The starting design is an antibody Fv modelled against a bacterial TfoX C-terminal domain-containing protein, with loops from both chains resting on the target.

Starting design: VH: QVQLQQSGPRLVRPSQTLSLTCAISGDSVSNEEYAWNWIRQSPSRGLEWLGYTSLANGWINDYAVSVKSRITVNPDTSRNQFTLQLNSVTPEDTALYYCARDTESGALGYWGQGTLVTVSS VL: QSALTQPASVSGSPGQSITISCTGTSSDIGRHIEVSWYQQHPDKAPKVLLYYVNYRASGVSSRFSGSKSGNTASLTISGLQAEDQADYHCSSPALNEWMVFGGGTKLTVL

Target: MKISDMRGLGPKSSERLSAVGIDTAEKLEEIGAVAAYRLLSDAFPDWVSPNALWGMQAALMEIDWRQLPRELKDQLLDELES

The predicted pose of the binder on its target:
Amino acid sequence: MKISDMRGLGPKSSERLSAVGIDTAEKLEEIGAVAAYRLLSDAFPDWVSPNALWGMQAALMEIDWRQLPRELKDQLLDELES
Amino acid sequence: QVQLQQSGPRLVRPSQTLSLTCAISGDSVSNEEYAWNWIRQSPSRGLEWLGYTSLANGWINDYAVSVKSRITVNPDTSRNQFTLQLNSVTPEDTALYYCARDTESGALGYWGQGTLVTVSS
Amino acid sequence: QSALTQPASVSGSPGQSITISCTGTSSDIGRHIEVSWYQQHPDKAPKVLLYYVNYRASGVSSRFSGSKSGNTASLTISGLQAEDQADYHCSSPALNEWMVFGGGTKLTVL
Repeated sequence: MKISDMRGLGPKSSERLSAVGIDTAEKLEEIGAVAAYRLLSDAFPDWVSPNALWGMQAALMEIDWRQLPRELKDQLLDELES
Repeated sequence: QVQLQQSGPRLVRPSQTLSLTCAISGDSVSNEEYAWNWIRQSPSRGLEWLGYTSLANGWINDYAVSVKSRITVNPDTSRNQFTLQLNSVTPEDTALYYCARDTESGALGYWGQGTLVTVSS
Repeated sequence: QSALTQPASVSGSPGQSITISCTGTSSDIGRHIEVSWYQQHPDKAPKVLLYYVNYRASGVSSRFSGSKSGNTASLTISGLQAEDQADYHCSSPALNEWMVFGGGTKLTVL
């Protein structure tokens, strides 16, 4: 399944994820949103912001990013800082 | 670019329903990336977020607690617009009403021109 | 009554730096990174300046910067200019609310 077919991820997300070796939904699920975010932050530091992390996590859960539980957002940020 | 044009009545009587429309150009109300919001502004309470509609897996809504029992925000895909309905209004609902589209960050990046609505006998 | 507390007014002279505070609680400013700032000139709709505490919206001058510490977010405007005279509003998610705003701050450039 292409990244651009995932909920809330579009052509720009697909392009940037492909540039870091994540070109399918299955690969994104395998690596996880936090690890993918680290790769994107390293490759595109001027263009990547926290909503990329929210967007990828929500896409994996098949919900809108606005529906992410606050506790999960806190866990993702804690994981990113460890 | 994206423009939001508001329309609707400026005077509403107490107990009636306030209805406002926000017409969209340069984007689609069905664009799954964004939410379509209503906000109001009054001297006594400042800016107040009222609610949004967004196309996710089906249409979803979220509303401010203060108006949740009286508010509905609906998309109209055929006219590329969205509406606010606020039931059972009182003079405390007198405000300048804005529609707005968010950005990928959730911040409100595009705003309508504003509609001043007075609720009075 | 607004959910987030801002000073009613601040003032500064051209070229100075000023800071506007936005104080909430541990359930809004204290736990969320989705803090935004809006500028509103008279008779105009608000315009987003900052999001995620310190990210500038497209076309916003680097004279605008943001920070957060504990339950207080801050907007700093350096090199104050006459055009900066406006109302400024902060926003954050809060407990059971997608978005709440501060009461607004009127900035006067003298």

All structures here are predictions, and each outcome comes from scoring a modelled interface, not from measurement. Numbering is sequential along each chain; antibody residues are marked heavy or light, and all others belong to the target.

Heavy Ala35, heavy Tyr52 and light Trp98 surround target Arg66, which forms a salt bridge with heavy Asp102. Light Ile33, light Tyr52 and light Tyr55 cover a patch comprising target Ser49, Pro50, Asn51 and Trp54. Light Glu34 pairs with target Lys73, and light Arg31 with Asp74. Each variant is built on the template, the best design so far.

## Variant 1

Heavy Ser105Leu is predicted to diminish binding. The serine only grazes target Asn51 and Trp65, and with leucine no reliable complex is modelled. A larger, nonpolar side chain may suit this site poorly.

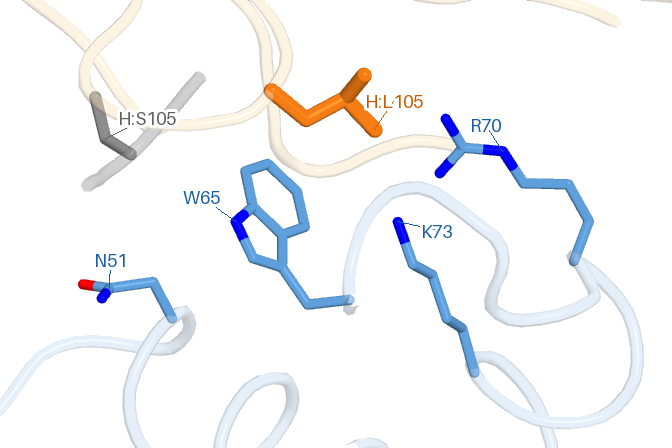
Heavy Ser105Leu is overlaid on the template pose, with the old side chain gray, the new one orange, and target Asn51, Trp65, Arg70 and Lys73 blue. Dashes in these pictures mark polar contacts in a single prediction; the text follows the consensus of the predictions, so the two can differ.

## Variant 2

Heavy Asp102Trp + heavy Glu104Leu + light Tyr52Ala is inferior by the score. It removes the charge paired with target Arg66 and the ring covering Ser49, Pro50 and Asn51. Either loss could matter, but the new pose is uncertain.

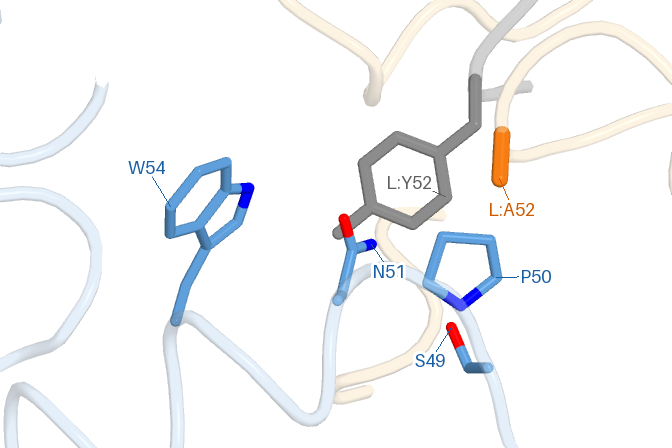
Light Tyr52Ala is shown with target Ser49, Pro50, Asn51 and Trp54.

## Variant 3

The calculation disfavors heavy Ala56Asp + heavy Asp102Tyr + light His32Tyr. Target Arg66 again loses its acidic partner, and the histidine that hydrogen-bonds to Arg70 is replaced. No dependable pose shows what the new residues do.

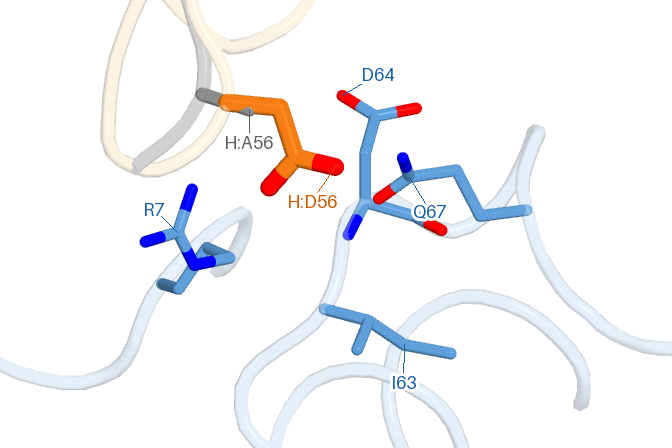
Heavy Ala56Asp is overlaid on the template pose near target Arg7 and Asp64.

## Variant 4

Heavy Glu104Asp + light Ile33Asn + light Glu34Asp is predicted to be damaging. In the template, light Ile33 lies against target Pro50 and Trp54, while light Glu34 reaches Trp54 and Lys73. The variant cannot be placed confidently; added polarity may spoil the packing, and shorter acids may fall short of their partners.

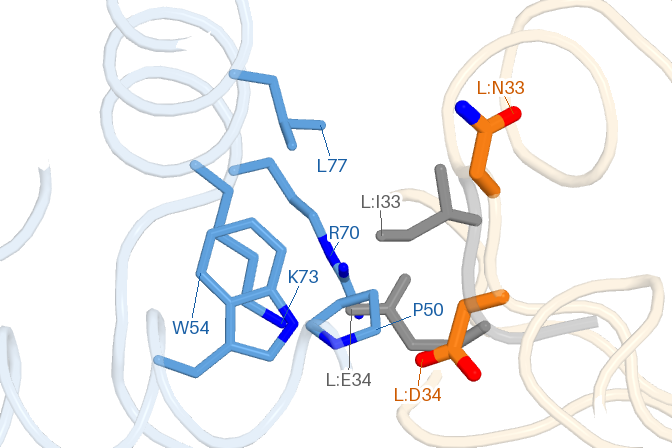
Light Ile33Asn + light Glu34Asp is overlaid on the template pose near target Pro50, Trp54 and Lys73.

## Variant 5

Heavy Glu104Lys + light Tyr52Phe + light Trp98Tyr is predicted to destabilize the complex. It reverses a charge near target Asn51, deletes a hydroxyl beside that residue, and shrinks the ring against Trp65 and Arg66. The resulting geometry is unreliable, and the three effects cannot be separated.

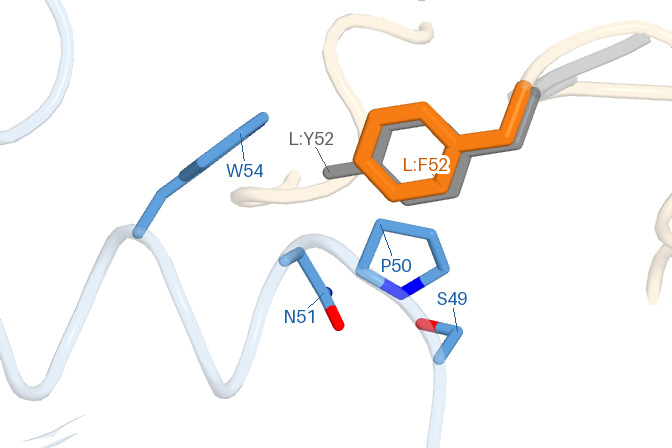
Light Tyr52Phe appears beside target Ser49, Pro50 and Asn51.

## Variant 6

Heavy Ser105Asp is predicted to boost binding greatly and becomes the template. Where serine made only marginal contact, aspartate hydrogen-bonds to target Ser49. Elsewhere, heavy Ala56 gains packing against Asp64, and light Tyr52 trades its bond to the Asn51 backbone for one to Trp54.

This single change earns the credit. Together with the leucine result, it suggests that the site prefers a compact hydrogen-bond acceptor able to reach Ser49.

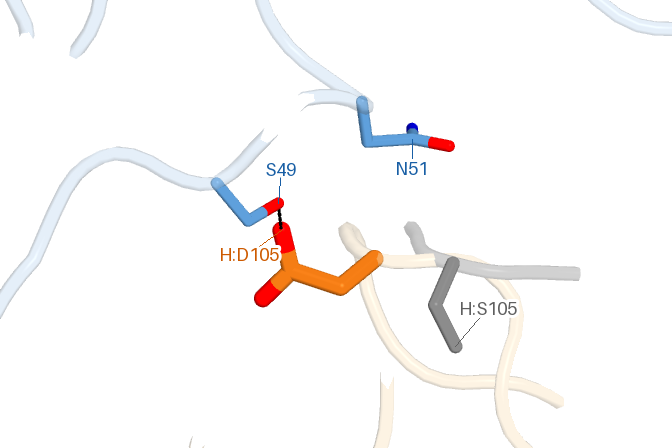
Heavy Ser105Asp is shown with target Ser49 and Asn51.

## Variant 7

Heavy Asn57Arg + heavy Ile60Tyr + light Ile33Asn is far inferior by the score. The original residues touch target Arg7, Gln67 and the nonpolar group of Pro50, Trp54 and Leu77, respectively. No trustworthy pose emerges, though repulsion from Arg7 and lost hydrophobic packing are plausible costs.

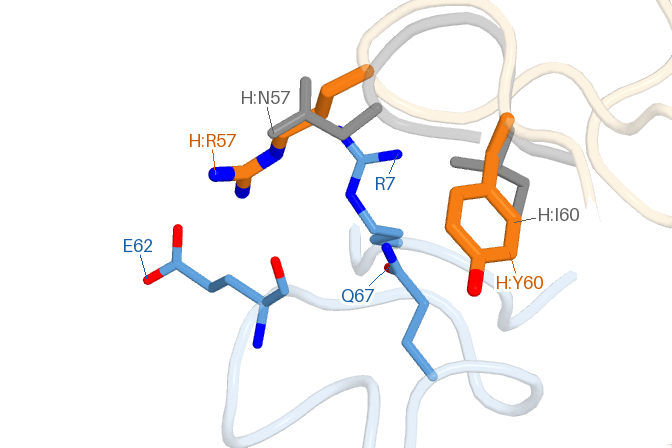
Heavy Asn57Arg + heavy Ile60Tyr is overlaid on the template pose near target Arg7 and Gln67.

## Variant 8

The calculation strongly disfavors heavy Asp105Asn + light Tyr55Ile + light Trp98Tyr. Asparagine keeps the hydrogen bond to target Ser49, but isoleucine loses Pro50 and a bond to the Val48 backbone. Light Tyr98 gains a hydrogen bond to Arg66 while giving up Trp65. Reduced aromatic packing, the missing charge, or both may be responsible.

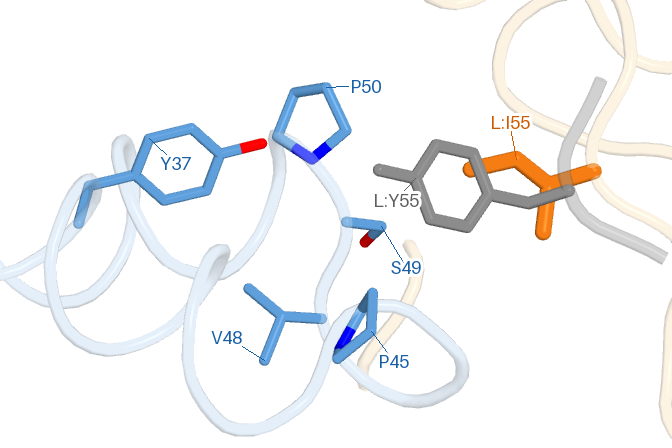
Light Tyr55Ile appears beside target Val48, Ser49 and Pro50.

## Variant 9

Heavy Tyr34Ala + light Tyr52Trp + light Tyr55Leu is predicted to be very damaging. Heavy Tyr34 scarcely reaches the target, whereas the two light tyrosines cover Pro50 and hydrogen-bond to Asn51, Trp54 and the Val48 backbone. Their replacements may disrupt this network, although the pose is too uncertain to tell.

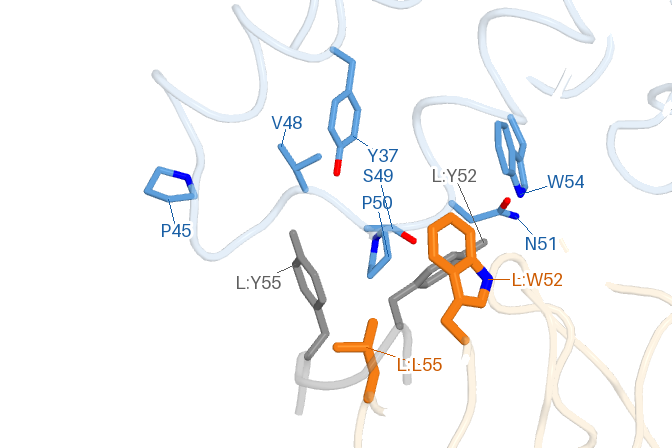
Light Tyr52Trp + light Tyr55Leu is shown with target Val48, Pro50, Asn51 and Trp54.

## Variant 10

Predicted binding diminishes sharply with heavy Tyr52Trp + light Glu34Ile + light Tyr51Gln. Isoleucine cannot reproduce the glutamate's salt bridges to target Arg70 and Lys73 or its hydrogen bond to Trp54. The other changes alter rings beside Arg66 and Ser49, and no convincing complex results.

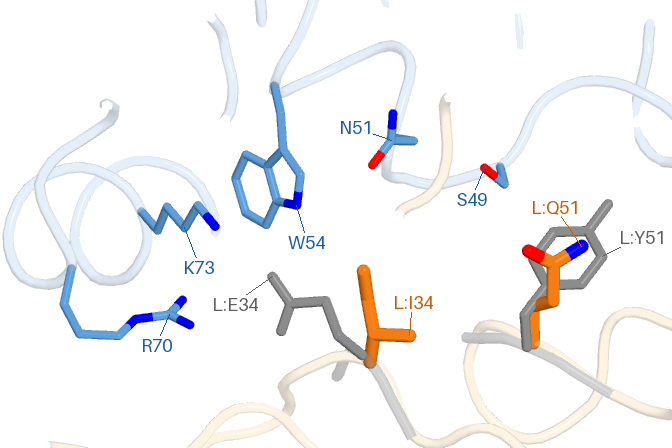
Light Glu34Ile + light Tyr51Gln is overlaid on the template pose near target Ser49, Trp54, Arg70 and Lys73.

## Variant 11

Heavy Glu32Trp + heavy Asn57Tyr + light Glu34His is strongly disfavored by the calculation. Two bulky rings replace polar residues near target Arg7, and the acid facing Arg70 and Lys73 disappears again. Placement is uncertain, so crowding and lost charge pairing remain conjectures.

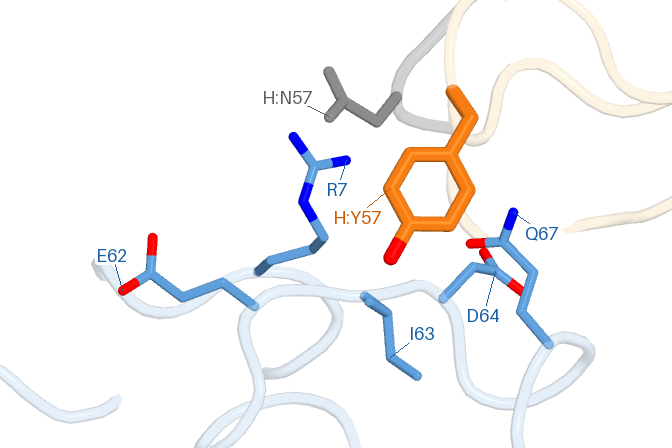
Heavy Asn57Tyr is overlaid on the template pose near target Arg7, Glu62 and Asp64.

## Variant 12

Heavy Tyr52Trp + heavy Ala56Tyr + light Tyr55Pro is predicted to destabilize the complex severely. Tryptophan still lies against target Arg66, and heavy Tyr56 spreads across Arg7, Glu62, Ile63 and Asp64. Proline, however, abandons Val48, Ser49 and Pro50, and light His32 loses its bond to Arg70. These losses may outweigh the added packing.

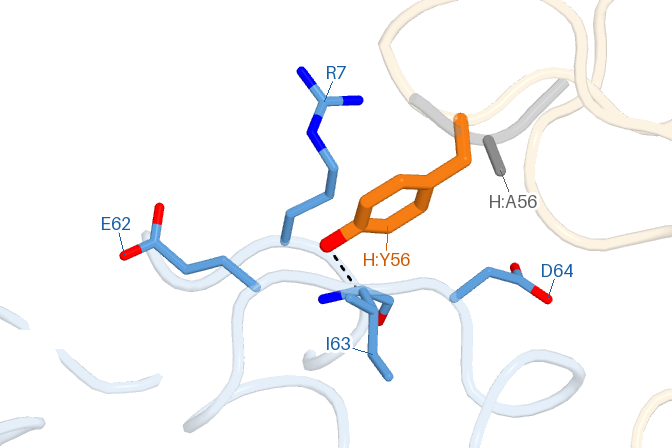
Heavy Ala56Tyr appears with target Arg7, Glu62, Ile63 and Asp64.

## Variant 13

Heavy Ala56Phe + heavy Ile60Arg + light Tyr55Leu is superior by the score, and all three changes enter the template. Phenylalanine gives up alanine's backbone hydrogen bond to target Arg7 but covers Arg7, Glu62, Ile63 and Asp64. Arginine maintains contact with Gln67, while leucine retains only Ser49. The broader packing at heavy 56 plausibly offsets that loss, though no variant isolates it.

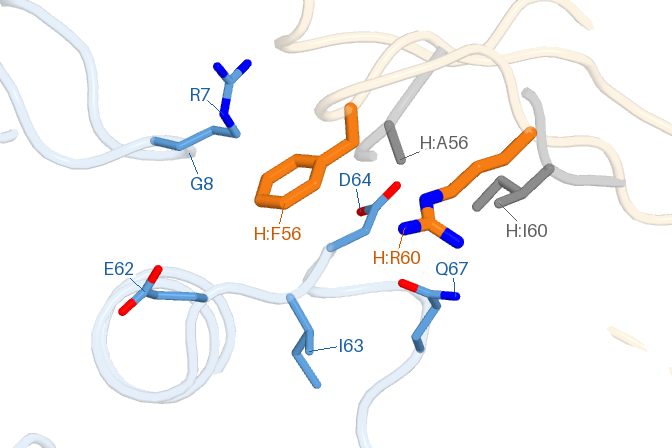
Heavy Ala56Phe + heavy Ile60Arg is shown with target Arg7, Glu62, Asp64 and Gln67.

## Variant 14

Heavy Ser54Phe + light Leu55Tyr + light Leu95Asp is predicted to be advantageous and becomes the template. Phenylalanine rests against target Asp64 and Arg66, where serine hardly reached Asp64. The returning tyrosine recovers Pro50. Light 95, previously without a steady partner, now forms a salt bridge and a backbone hydrogen bond with Arg70.

Elsewhere, heavy Asn57 switches from packing to hydrogen bonding with Arg7, and heavy Arg60 leaves Gln67. Each change adds contact, so all three may contribute.

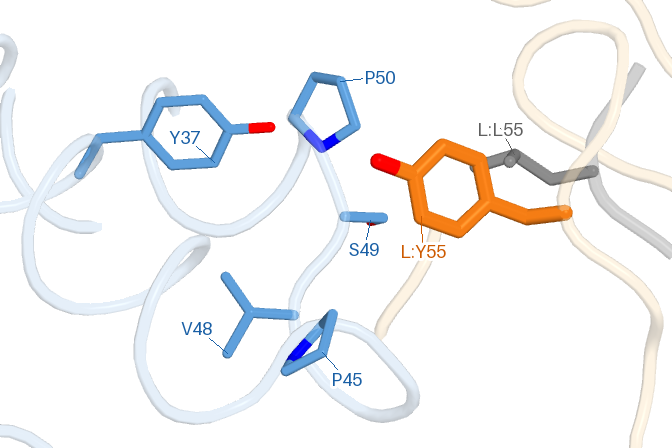
Light Leu55Tyr appears beside target Val48, Ser49 and Pro50.

## Variant 15

By the score, heavy Tyr34Glu + heavy Asp102Tyr + light Trp98Asp is greatly inferior. Heavy 34 stays peripheral, heavy 102 exchanges its salt bridge to target Arg66 for packing against Trp65, and light 98 loses both residues. Heavy Glu33 and heavy Ala35 also release Arg66, suggesting that the pocket around it comes apart.

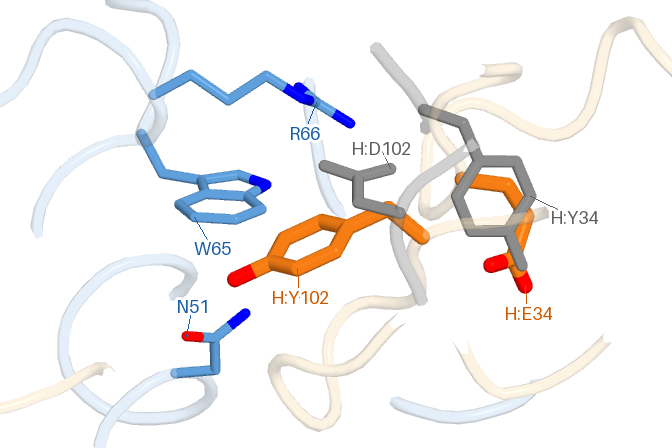
Heavy Asp102Tyr + heavy Tyr34Glu is shown with target Asn51, Trp65 and Arg66.

## Variant 16

Heavy Ala35Met + heavy Phe54Gly + light Asp95Gly is predicted to diminish binding substantially. Methionine touches target Arg66 as alanine did, but the glycines surrender the packing against Asp64 and Arg66 and the bonds to Arg70. Those losses are a likely cause.

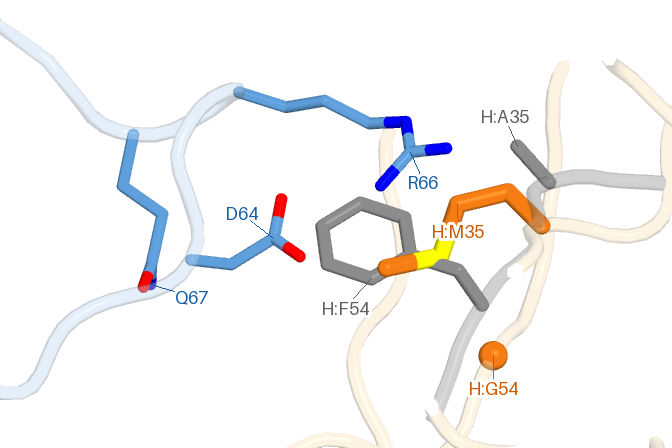
Heavy Ala35Met + heavy Phe54Gly appears with target Asp64, Arg66 and Gln67.

## Variant 17

Heavy Glu104Ser + light Tyr52Glu + light Trp98Met is heavily disfavored by the calculation. Serine preserves the backbone hydrogen bond to target Asn51. Light Glu52 bonds to Ser49 but loses Trp54, while heavy Asp105 loses Ser49, perhaps because the two acids compete. Methionine fails to hold Trp65 and Arg66, another probable cost.

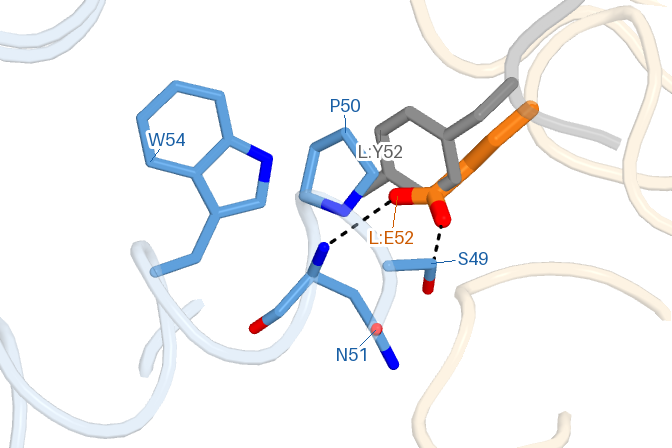
Light Tyr52Glu is shown with target Ser49, Pro50, Asn51 and Trp54.

## Variant 18

Heavy Asp102Glu is predicted to be tolerated, scoring about level with the template, which stays unchanged. The salt bridge to target Arg66 survives, suggesting that charge matters more here than exact length.

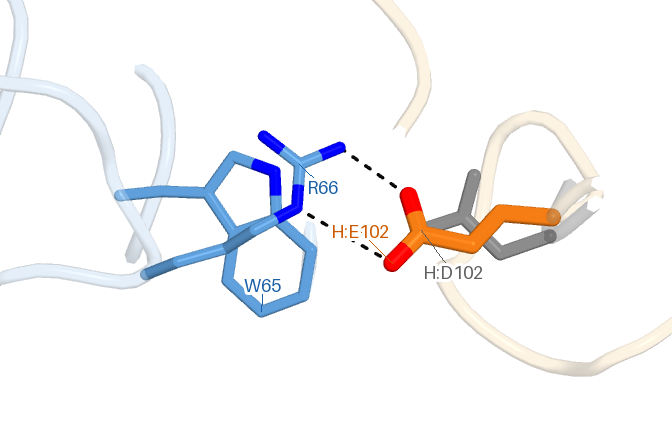
Heavy Asp102Glu appears beside target Trp65 and Arg66.

## What the predictions favor

The best design is variant 14, far superior to the start by the score and modelled with a confident interface. It carries heavy Ser54Phe + heavy Ala56Phe + heavy Ile60Arg + heavy Ser105Asp + light Leu95Asp.

Final design: VH: QVQLQQSGPRLVRPSQTLSLTCAISGDSVSNEEYAWNWIRQSPSRGLEWLGYTFLFNGWRNDYAVSVKSRITVNPDTSRNQFTLQLNSVTPEDTALYYCARDTEDGALGYWGQGTLVTVSS VL: QSALTQPASVSGSPGQSITISCTGTSSDIGRHIEVSWYQQHPDKAPKVLLYYVNYRASGVSSRFSGSKSGNTASLTISGLQAEDQADYHCSSPADNEWMVFGGGTKLTVL

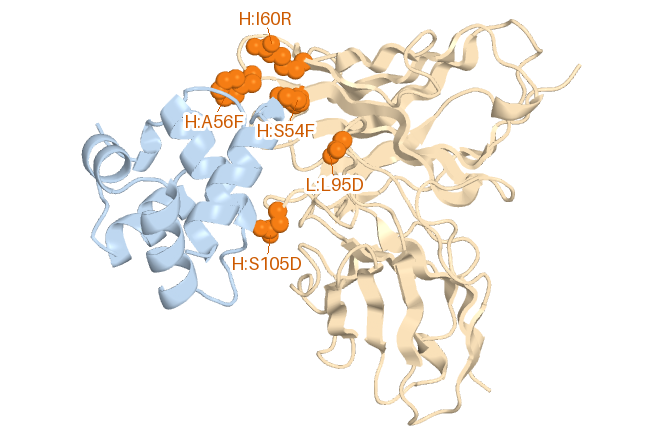
The final complex shows the target in pale blue, the antibody in pale orange, and side chains that differ from the start as orange spheres.

The predictions favor well-placed acids: aspartate or glutamate at heavy 102 for target Arg66, light Glu34 for Lys73, light Asp95 for Arg70, and heavy Asp105 for Ser49. Only the last is an improvement traced to a single change.

They also favor broad packing around these polar contacts. Heavy Tyr52, heavy Phe54 and light Trp98 enclose Arg66, and heavy Phe56 covers Arg7 and Glu62 through Asp64. The patch around Pro50 and Trp54 suits tyrosines at light 52 and light 55, with a nonpolar residue at light 33.

The calculations argue against leucine at heavy 105. With less certainty, because the changes come in groups, they also argue against removing the acids at heavy 102 or light 34, making light 33 polar, or replacing light Tyr52 or light Trp98.